# A Nanobody Against a PA2169 Family Helical Bundle

An arginine stands out from one helix of the target, offering a binder both a positive charge and a long aliphatic stem. The target is a PA2169 family four-helix-bundle protein from a Caldilineaceae bacterium, possibly one domain of a larger chain.

Target sequence: MTKSQSAPFPSTLGGETQAKDETAERTLATLIKLNNDSAGAYQMAADLLHDEEQVALCREFAAQHNRFSNELAQLQSKRGGFVPEIETMAGLVQEAWMNMHTWVSGDKEAILTECDRADELAIDYYREALNRSLPEEVKDLVQKQRKQLEAEHGRIHQVAAQAQS

Starting nanobody: QVQLQESGGGLVQAGGSLRLSCAASGSILSSSEVDWDRQAPGKQRELVATIDPLGVKFYADSVKGRFTISRDNAKNTVYLQMNSLKPEDTAVYYCNALRRRLGGPSERYWGQGTQVTVSS

A model of the two together, with the target as the first chain:
Amino acid sequence: MTKSQSAPFPSTLGGETQAKDETAERTLATLIKLNNDSAGAYQMAADLLHDEEQVALCREFAAQHNRFSNELAQLQSKRGGFVPEIETMAGLVQEAWMNMHTWVSGDKEAILTECDRADELAIDYYREALNRSLPEEVKDLVQKQRKQLEAEHGRIHQVAAQAQS
Amino acid sequence: QVQLQESGGGLVQAGGSLRLSCAASGSILSSSEVDWDRQAPGKQRELVATIDPLGVKFYADSVKGRFTISRDNAKNTVYLQMNSLKPEDTAVYYCNALRRRLGGPSERYWGQGTQVTVSS
């Protein structure tokens, strides 16, 4: 993986299979990091919430994101690609979760609203990934996870909306 | 309108270092995948490095271990630190940003480029 001695020119069409593999490597690395961040975010939400049903829901979603990350990492490793190290949260997910650090314990409306927003962002990453030219096995996994993520989002969105009323 | 502006290019001797900056006139780089491309005379444009909003980085094999991409969200700037420069690194370097949007199409923004010349 780290020993690739040649990179195709980005605009060259003659290396379509190599371009798909490099796009897949980048895409999988991004989604692995996204799901690690999302799992951590849902674990933090579960720690801050007091409602037992909301805590259980957030723990369920944290576990789902861990499964997504593990599946993506296994596929990336099978393909010889780079698997990001588990680190602190970064990027847009980190920015959203840093806002959570200012929350008073038990402010469920703010916590749930940020979970809803984080899922919307995650879905955007999956949608953009599927707009890329990807090998079939990568596309199939990303599509499968996207459907499960959309169901997750529907559930958290409803819970967040009910907390606002 | 959002504008990207590269800076930090110039003439440097082989083995030297330069740091390129890509600054945006609006707060878009934290939500963007930012690429550094380069184009040498008579050659096609090639990807050099990329950083996405989650901090995931990717480098072309020709620059791995010598170049480092980074982002400073407070300054709305992406950097390319270029060490151990070689004459073959001579090119015009371009930044571009693919801005991600909730519920809408992504947009790509380009800078005008900055010249890097490495003398032997």

All structures and effects here come from comparing computer predictions, and none is measured. Residues are numbered sequentially along each chain, without an antibody numbering scheme.

That arginine is Arg26. At the start, the binder's Glu33, in CDR1, forms salt bridges with it and with target Arg132. CDR2 covers the target from Arg26 to Leu34, while CDR3 lies along the helix bearing Tyr125 and Glu128. Each variant is made from, and compared with, the best design so far. Swapped residues always belong to the binder.

## CDR2 and CDR3 across the helices

With Pro53→Val in CDR2, predicted binding is weaker. The proline only grazes target Gly91 and Tyr125, yet the valine variant cannot be placed reliably on the target. Proline's rigid ring may help shape the loop, and it stays.

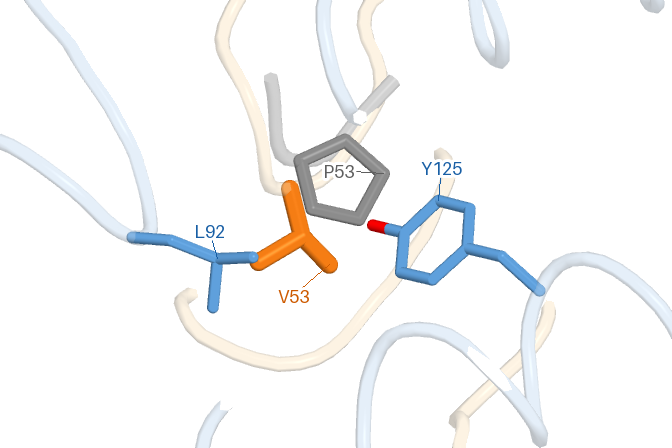
Pro53→Val near target Leu92 and Tyr125, with the old side chain gray, the new one orange and target residues blue. In every panel, a dashed line is a polar contact in that particular model; some don't hold up in repeat predictions, and the text doesn't count them.

Pairing Phe58→Leu in CDR2 with Arg100→Met in CDR3 has a positive predicted effect. Leucine keeps the contact with target Arg26 and adds Phe82. Methionine lies against target Tyr125 and Glu128 as arginine did, but no longer holds a positive charge near Arg132. The binder also shifts, bringing its Leu102 against target Asp124. Better fit and less repulsion are both plausible, though the swaps cannot be credited separately. Both are carried forward.

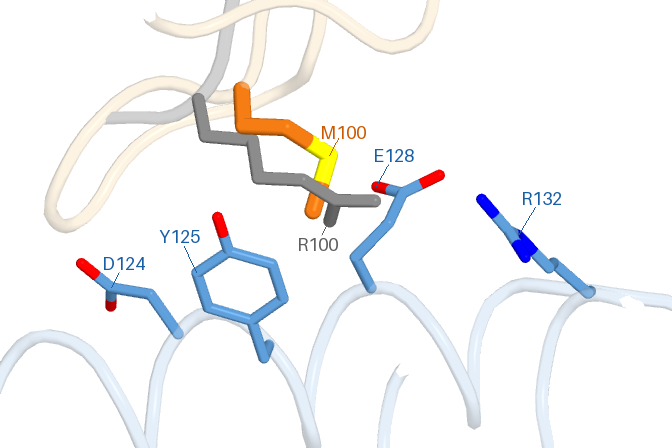
Arg100→Met beside target Asp124, Tyr125, Glu128 and Arg132.

Thr50→Asp in CDR2, together with Ser106→Ala in CDR3, is expected to hurt badly. The threonine sits at the edge of target Arg26, and the serine hydrogen-bonds to Glu128. Alanine cannot make that bond, and aspartate may crowd acidic neighbors in the binder. With no dependable model of the complex, either could be responsible, and both are dropped.

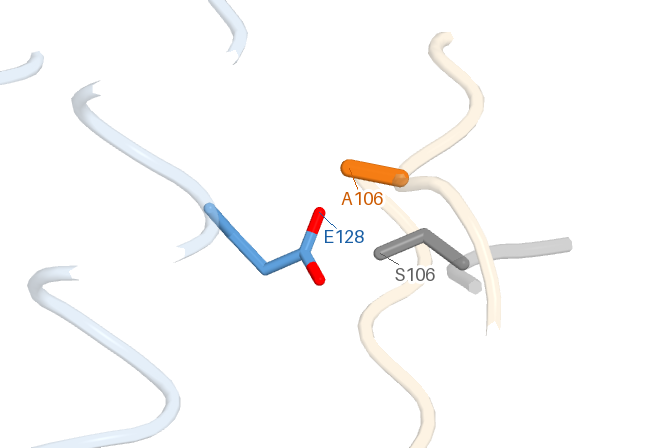
Ser106→Ala beside target Glu128.

Predicted binding is much weaker with Val56→Leu in CDR2 and Arg101→Tyr in CDR3. The valine nestles among target Ala29, Lys33 and Pro84, while the arginine has no lasting partner. The variant's placement is uncertain. Leucine may be too long for the space, but the tyrosine could also disturb CDR3. Neither is kept.

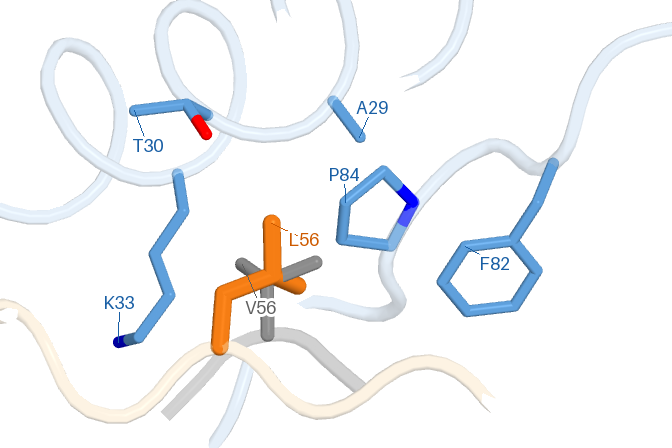
Val56→Leu among target Ala29, Thr30, Lys33, Phe82 and Pro84.

For Asp52→Glu in CDR2 with Leu102→Gly in CDR3, the predicted effect is strongly negative. Aspartate hydrogen-bonds to target Thr30, and leucine rests against Asp124. No trustworthy arrangement emerges after the swaps. Glutamate may overshoot the hydrogen bond, while glycine removes a side chain and may loosen the loop. Both are discarded.

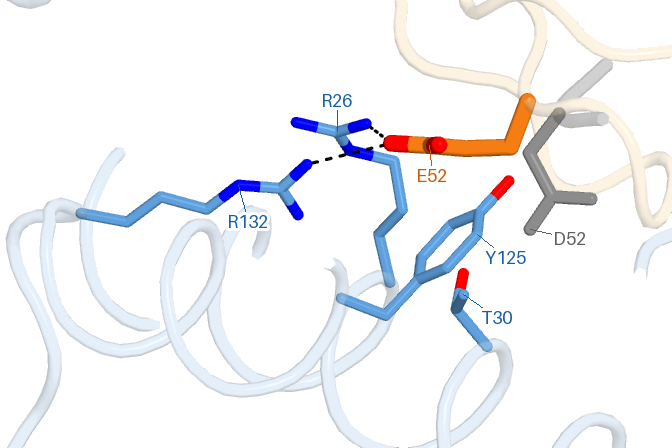
Asp52→Glu near target Arg26, Thr30, Tyr125 and Arg132.

Combining Val56→Ile in CDR2 with Met100→Pro in CDR3 is expected to hurt greatly. Again the model cannot settle on a binding position. Isoleucine adds bulk where valine meets target Ala29, Lys33 and Pro84, and proline constrains the backbone where methionine meets Tyr125 and Glu128. Both larger replacements for Val56 come with a second swap, so a size limit remains a guess. The pair is left behind.

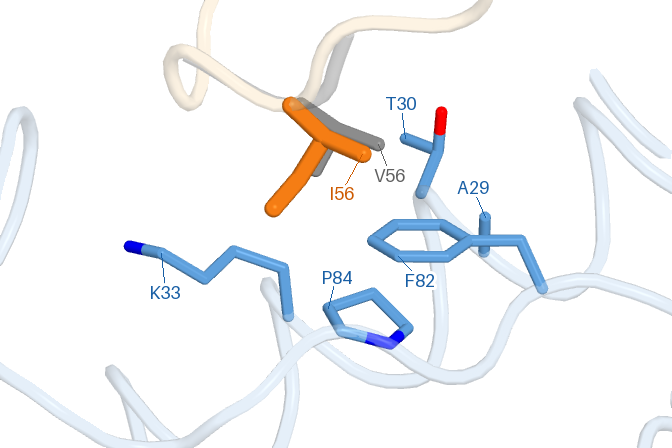
Val56→Ile, laid onto the earlier design's pose, among target Ala29, Thr30, Lys33, Phe82 and Pro84.

## CDR3 and the helix bearing Glu128

Leu102→Phe in CDR3 makes predicted binding stronger. Leucine touches only target Asp124, whereas phenylalanine, with the binder slightly or more broadly repositioned, also reaches Leu121 and Tyr125. The broad ring probably covers more of this partly nonpolar surface. This variant becomes the best design so far.

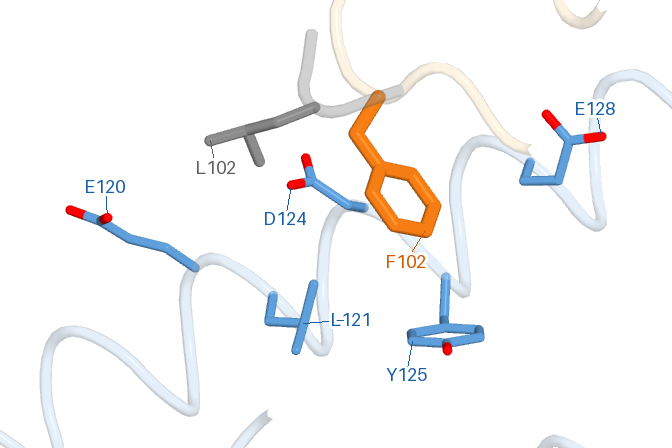
Leu102→Phe against target Glu120, Leu121, Asp124, Tyr125 and Glu128.

Pro105→Val, further along CDR3, leaves predicted binding about the same. The binder moves, but neither side chain makes a persistent contact with the target, which may explain the tolerance. Proline is retained.

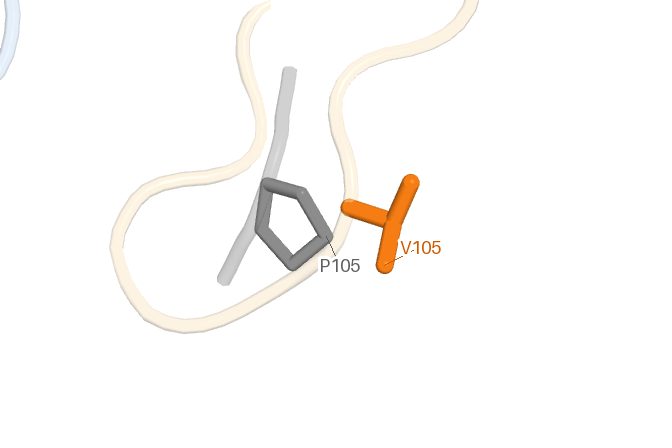
Pro105→Val, with no target residue close enough to draw.

Leu98→Tyr, near the start of CDR3, is expected to help. Leucine merely brushes target Glu128 and Arg132. Tyrosine both lies against Glu128 and hydrogen-bonds to it, a natural pairing of hydroxyl and carboxylate. This apparently outweighs the loss of the contact between binder Met100 and target Tyr125, and the swap is kept.

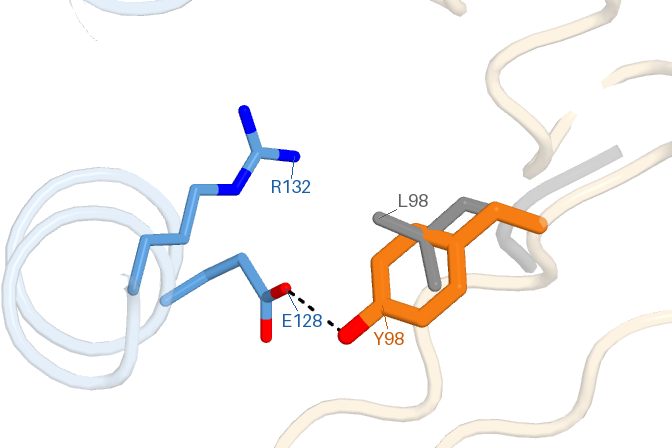
Leu98→Tyr beside target Glu128 and Arg132.

The predicted effect of Arg108→Val, late in CDR3, is strongly negative. Arginine just skims target Phe9, and valine has no regular partner. The binder shifts, and its Met100 regains target Tyr125. These contacts do not explain so large a loss. Arginine stays.

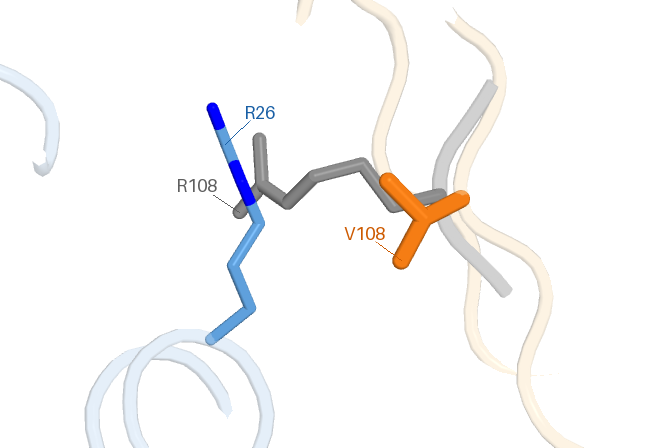
Arg108→Val near target Arg26, with the old binder laid onto the new pose.

Pro105→Val with Ser106→Asn, both in CDR3, has an essentially neutral predicted effect. Position 105 stays clear of the target. The serine by now only grazes target Glu128, while asparagine hydrogen-bonds to it. The added bond brings no net gain, and the pair is not adopted.

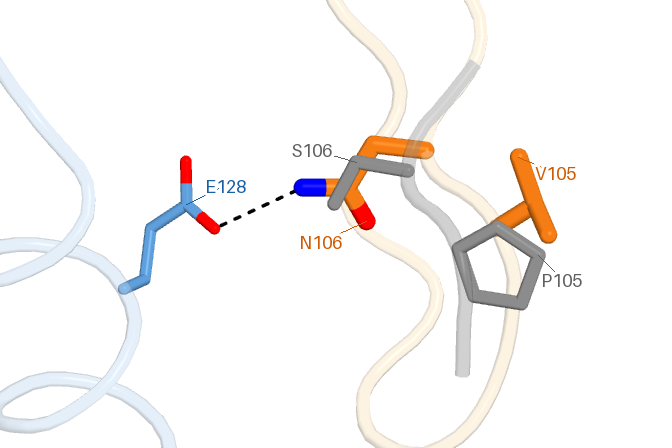
Ser106→Asn and Pro105→Val, with target Glu128.

## The CDR2 tip

Leu54→Gln in CDR2 makes predicted binding far weaker. Leucine sits among target Lys33, Leu34 and Tyr125, spanning two helices, and the glutamine variant finds no convincing fit. A polar amide probably suits this patch of hydrocarbon and aromatic surface poorly. Leucine remains.

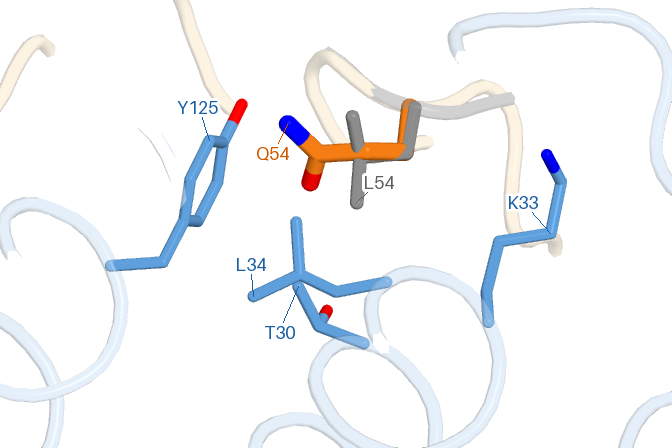
Leu54→Gln, laid onto the earlier design's pose, among target Thr30, Lys33, Leu34 and Tyr125.

## Polar and charged positions in the loops

Ser106→Asn alone in CDR3 is expected to hurt considerably. Asparagine again turns a glancing contact with target Glu128 into a hydrogen bond, but the binder shifts. Its Tyr98 no longer lies against Glu128, and its Leu58 loses target Glu25. Since the same swap is neutral alongside Val105, the neighbor may determine whether the loop can accommodate it. Serine is kept.

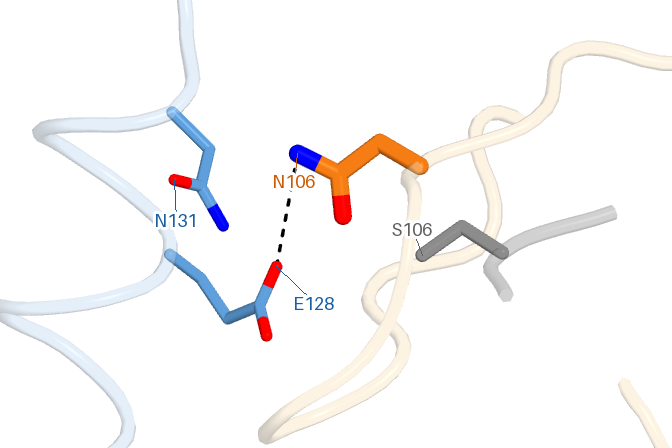
Ser106→Asn near target Glu128 and Asn131.

With Tyr98→Asp in CDR3, the predicted effect is negative. Both the hydrogen bond and the close fit to target Glu128 disappear, although binder Met100 recovers Tyr125 as the complex rearranges. Aspartate is probably too short, and its charge may repel the glutamate. Tyrosine stays.

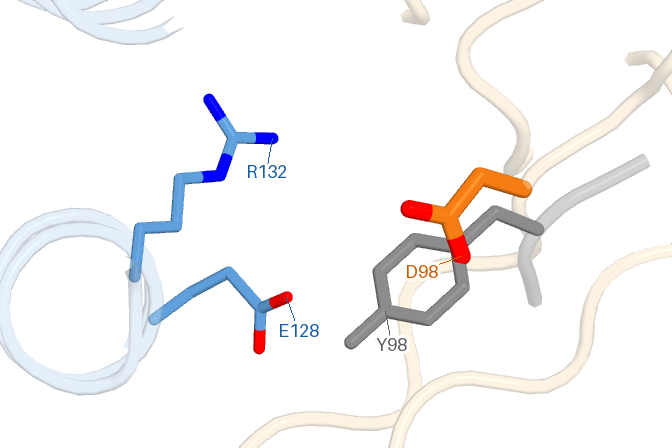
Tyr98→Asp beside target Glu128 and Arg132.

Predicted binding is much weaker with Pro53→Glu in CDR2 and Phe102→Arg in CDR3. In a shifted complex, glutamate presses against target Tyr125, which proline only grazes. Arginine gives up phenylalanine's contact with Tyr125, touches Leu121 and forms a salt bridge with Asp124. Losing the aromatic ring or the proline may cost more than these gains return. Neither swap is adopted.

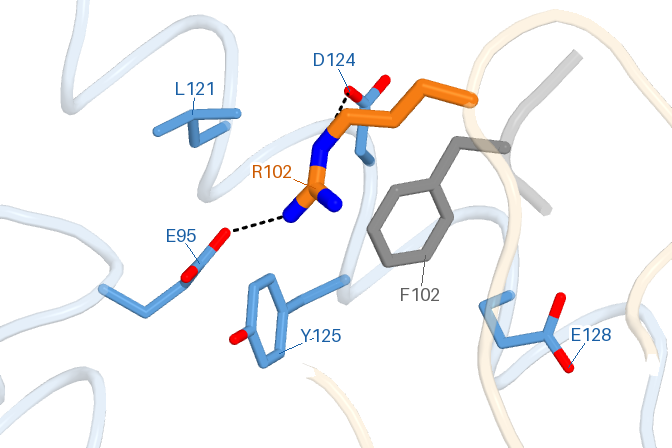
Phe102→Arg near target Glu95, Leu121, Asp124, Tyr125 and Glu128.

Arg99→Glu with Pro105→Val, both in CDR3, leaves predicted binding nearly unchanged. Neither position engages the target consistently before or after, which may be why even a charge reversal is tolerated. The binder shifts and its Ser106 hydrogen-bonds to target Glu128, without net benefit. The best design so far stands.

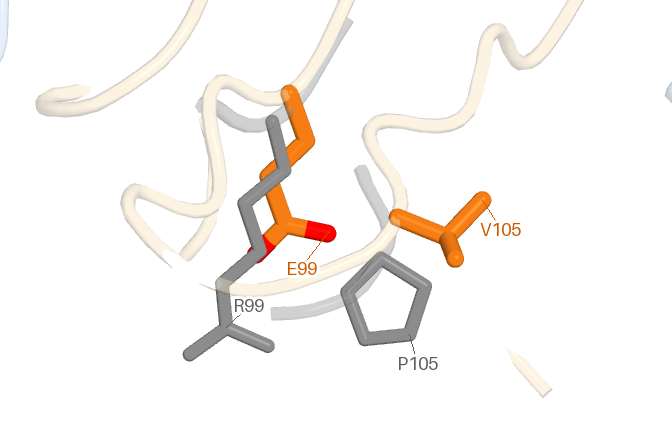
Pro105→Val and Arg99→Glu, with no target residue close enough to draw.

## The whole interface

The best design overall carries Phe58→Leu, Leu98→Tyr, Arg100→Met and Leu102→Phe. Its predicted binding is much stronger than that of the starting nanobody, and its interface is modelled with confidence.

Final nanobody: QVQLQESGGGLVQAGGSLRLSCAASGSILSSSEVDWDRQAPGKQRELVATIDPLGVKLYADSVKGRFTISRDNAKNTVYLQMNSLKPEDTAVYYCNAYRMRFGGPSERYWGQGTQVTVSS

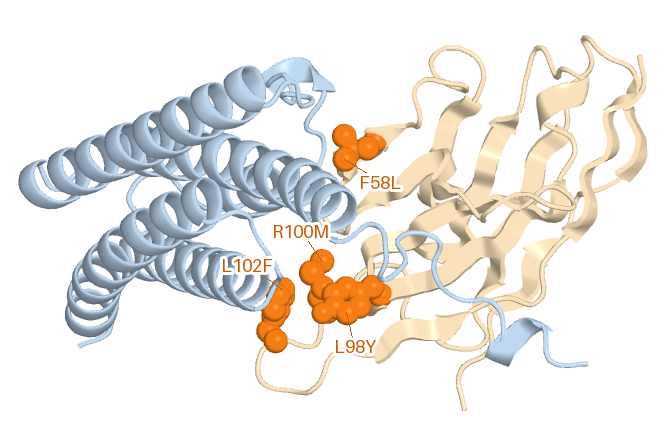
The final complex, with the target pale blue, the binder pale orange and side chains that differ from the start as orange spheres.

Around target Arg26, the predictions favor acidic and polar partners: binder Glu33 and Asp35 form salt bridges with it, and Thr50 adds a hydrogen bond. Glu33 also pairs with target Arg132, and binder Asp52 bonds to Thr30. At the edge, binder Arg45 meets target Pro10, while Asn96 and Trp110 meet Phe9.

Elsewhere the predictions favor nonpolar and aromatic side chains. Binder Leu54 fits among target Lys33, Leu34 and Tyr125, with Val56 against Ala29 and Lys33, and Leu58 against Glu25, Arg26 and Phe82. In CDR3, Phe102 covers target Asp124 and Tyr125, and Tyr98 supplies a ring and a hydroxyl for Glu128. An uncharged residue at 100 may help, though it is introduced only as part of a pair.

The predictions argue against a polar amide at binder position 54, an acid at 98, and valine in place of Pro53 or Arg108. They also discourage adding a hydrogen bond, as Asn106 alone does, at the expense of existing packing.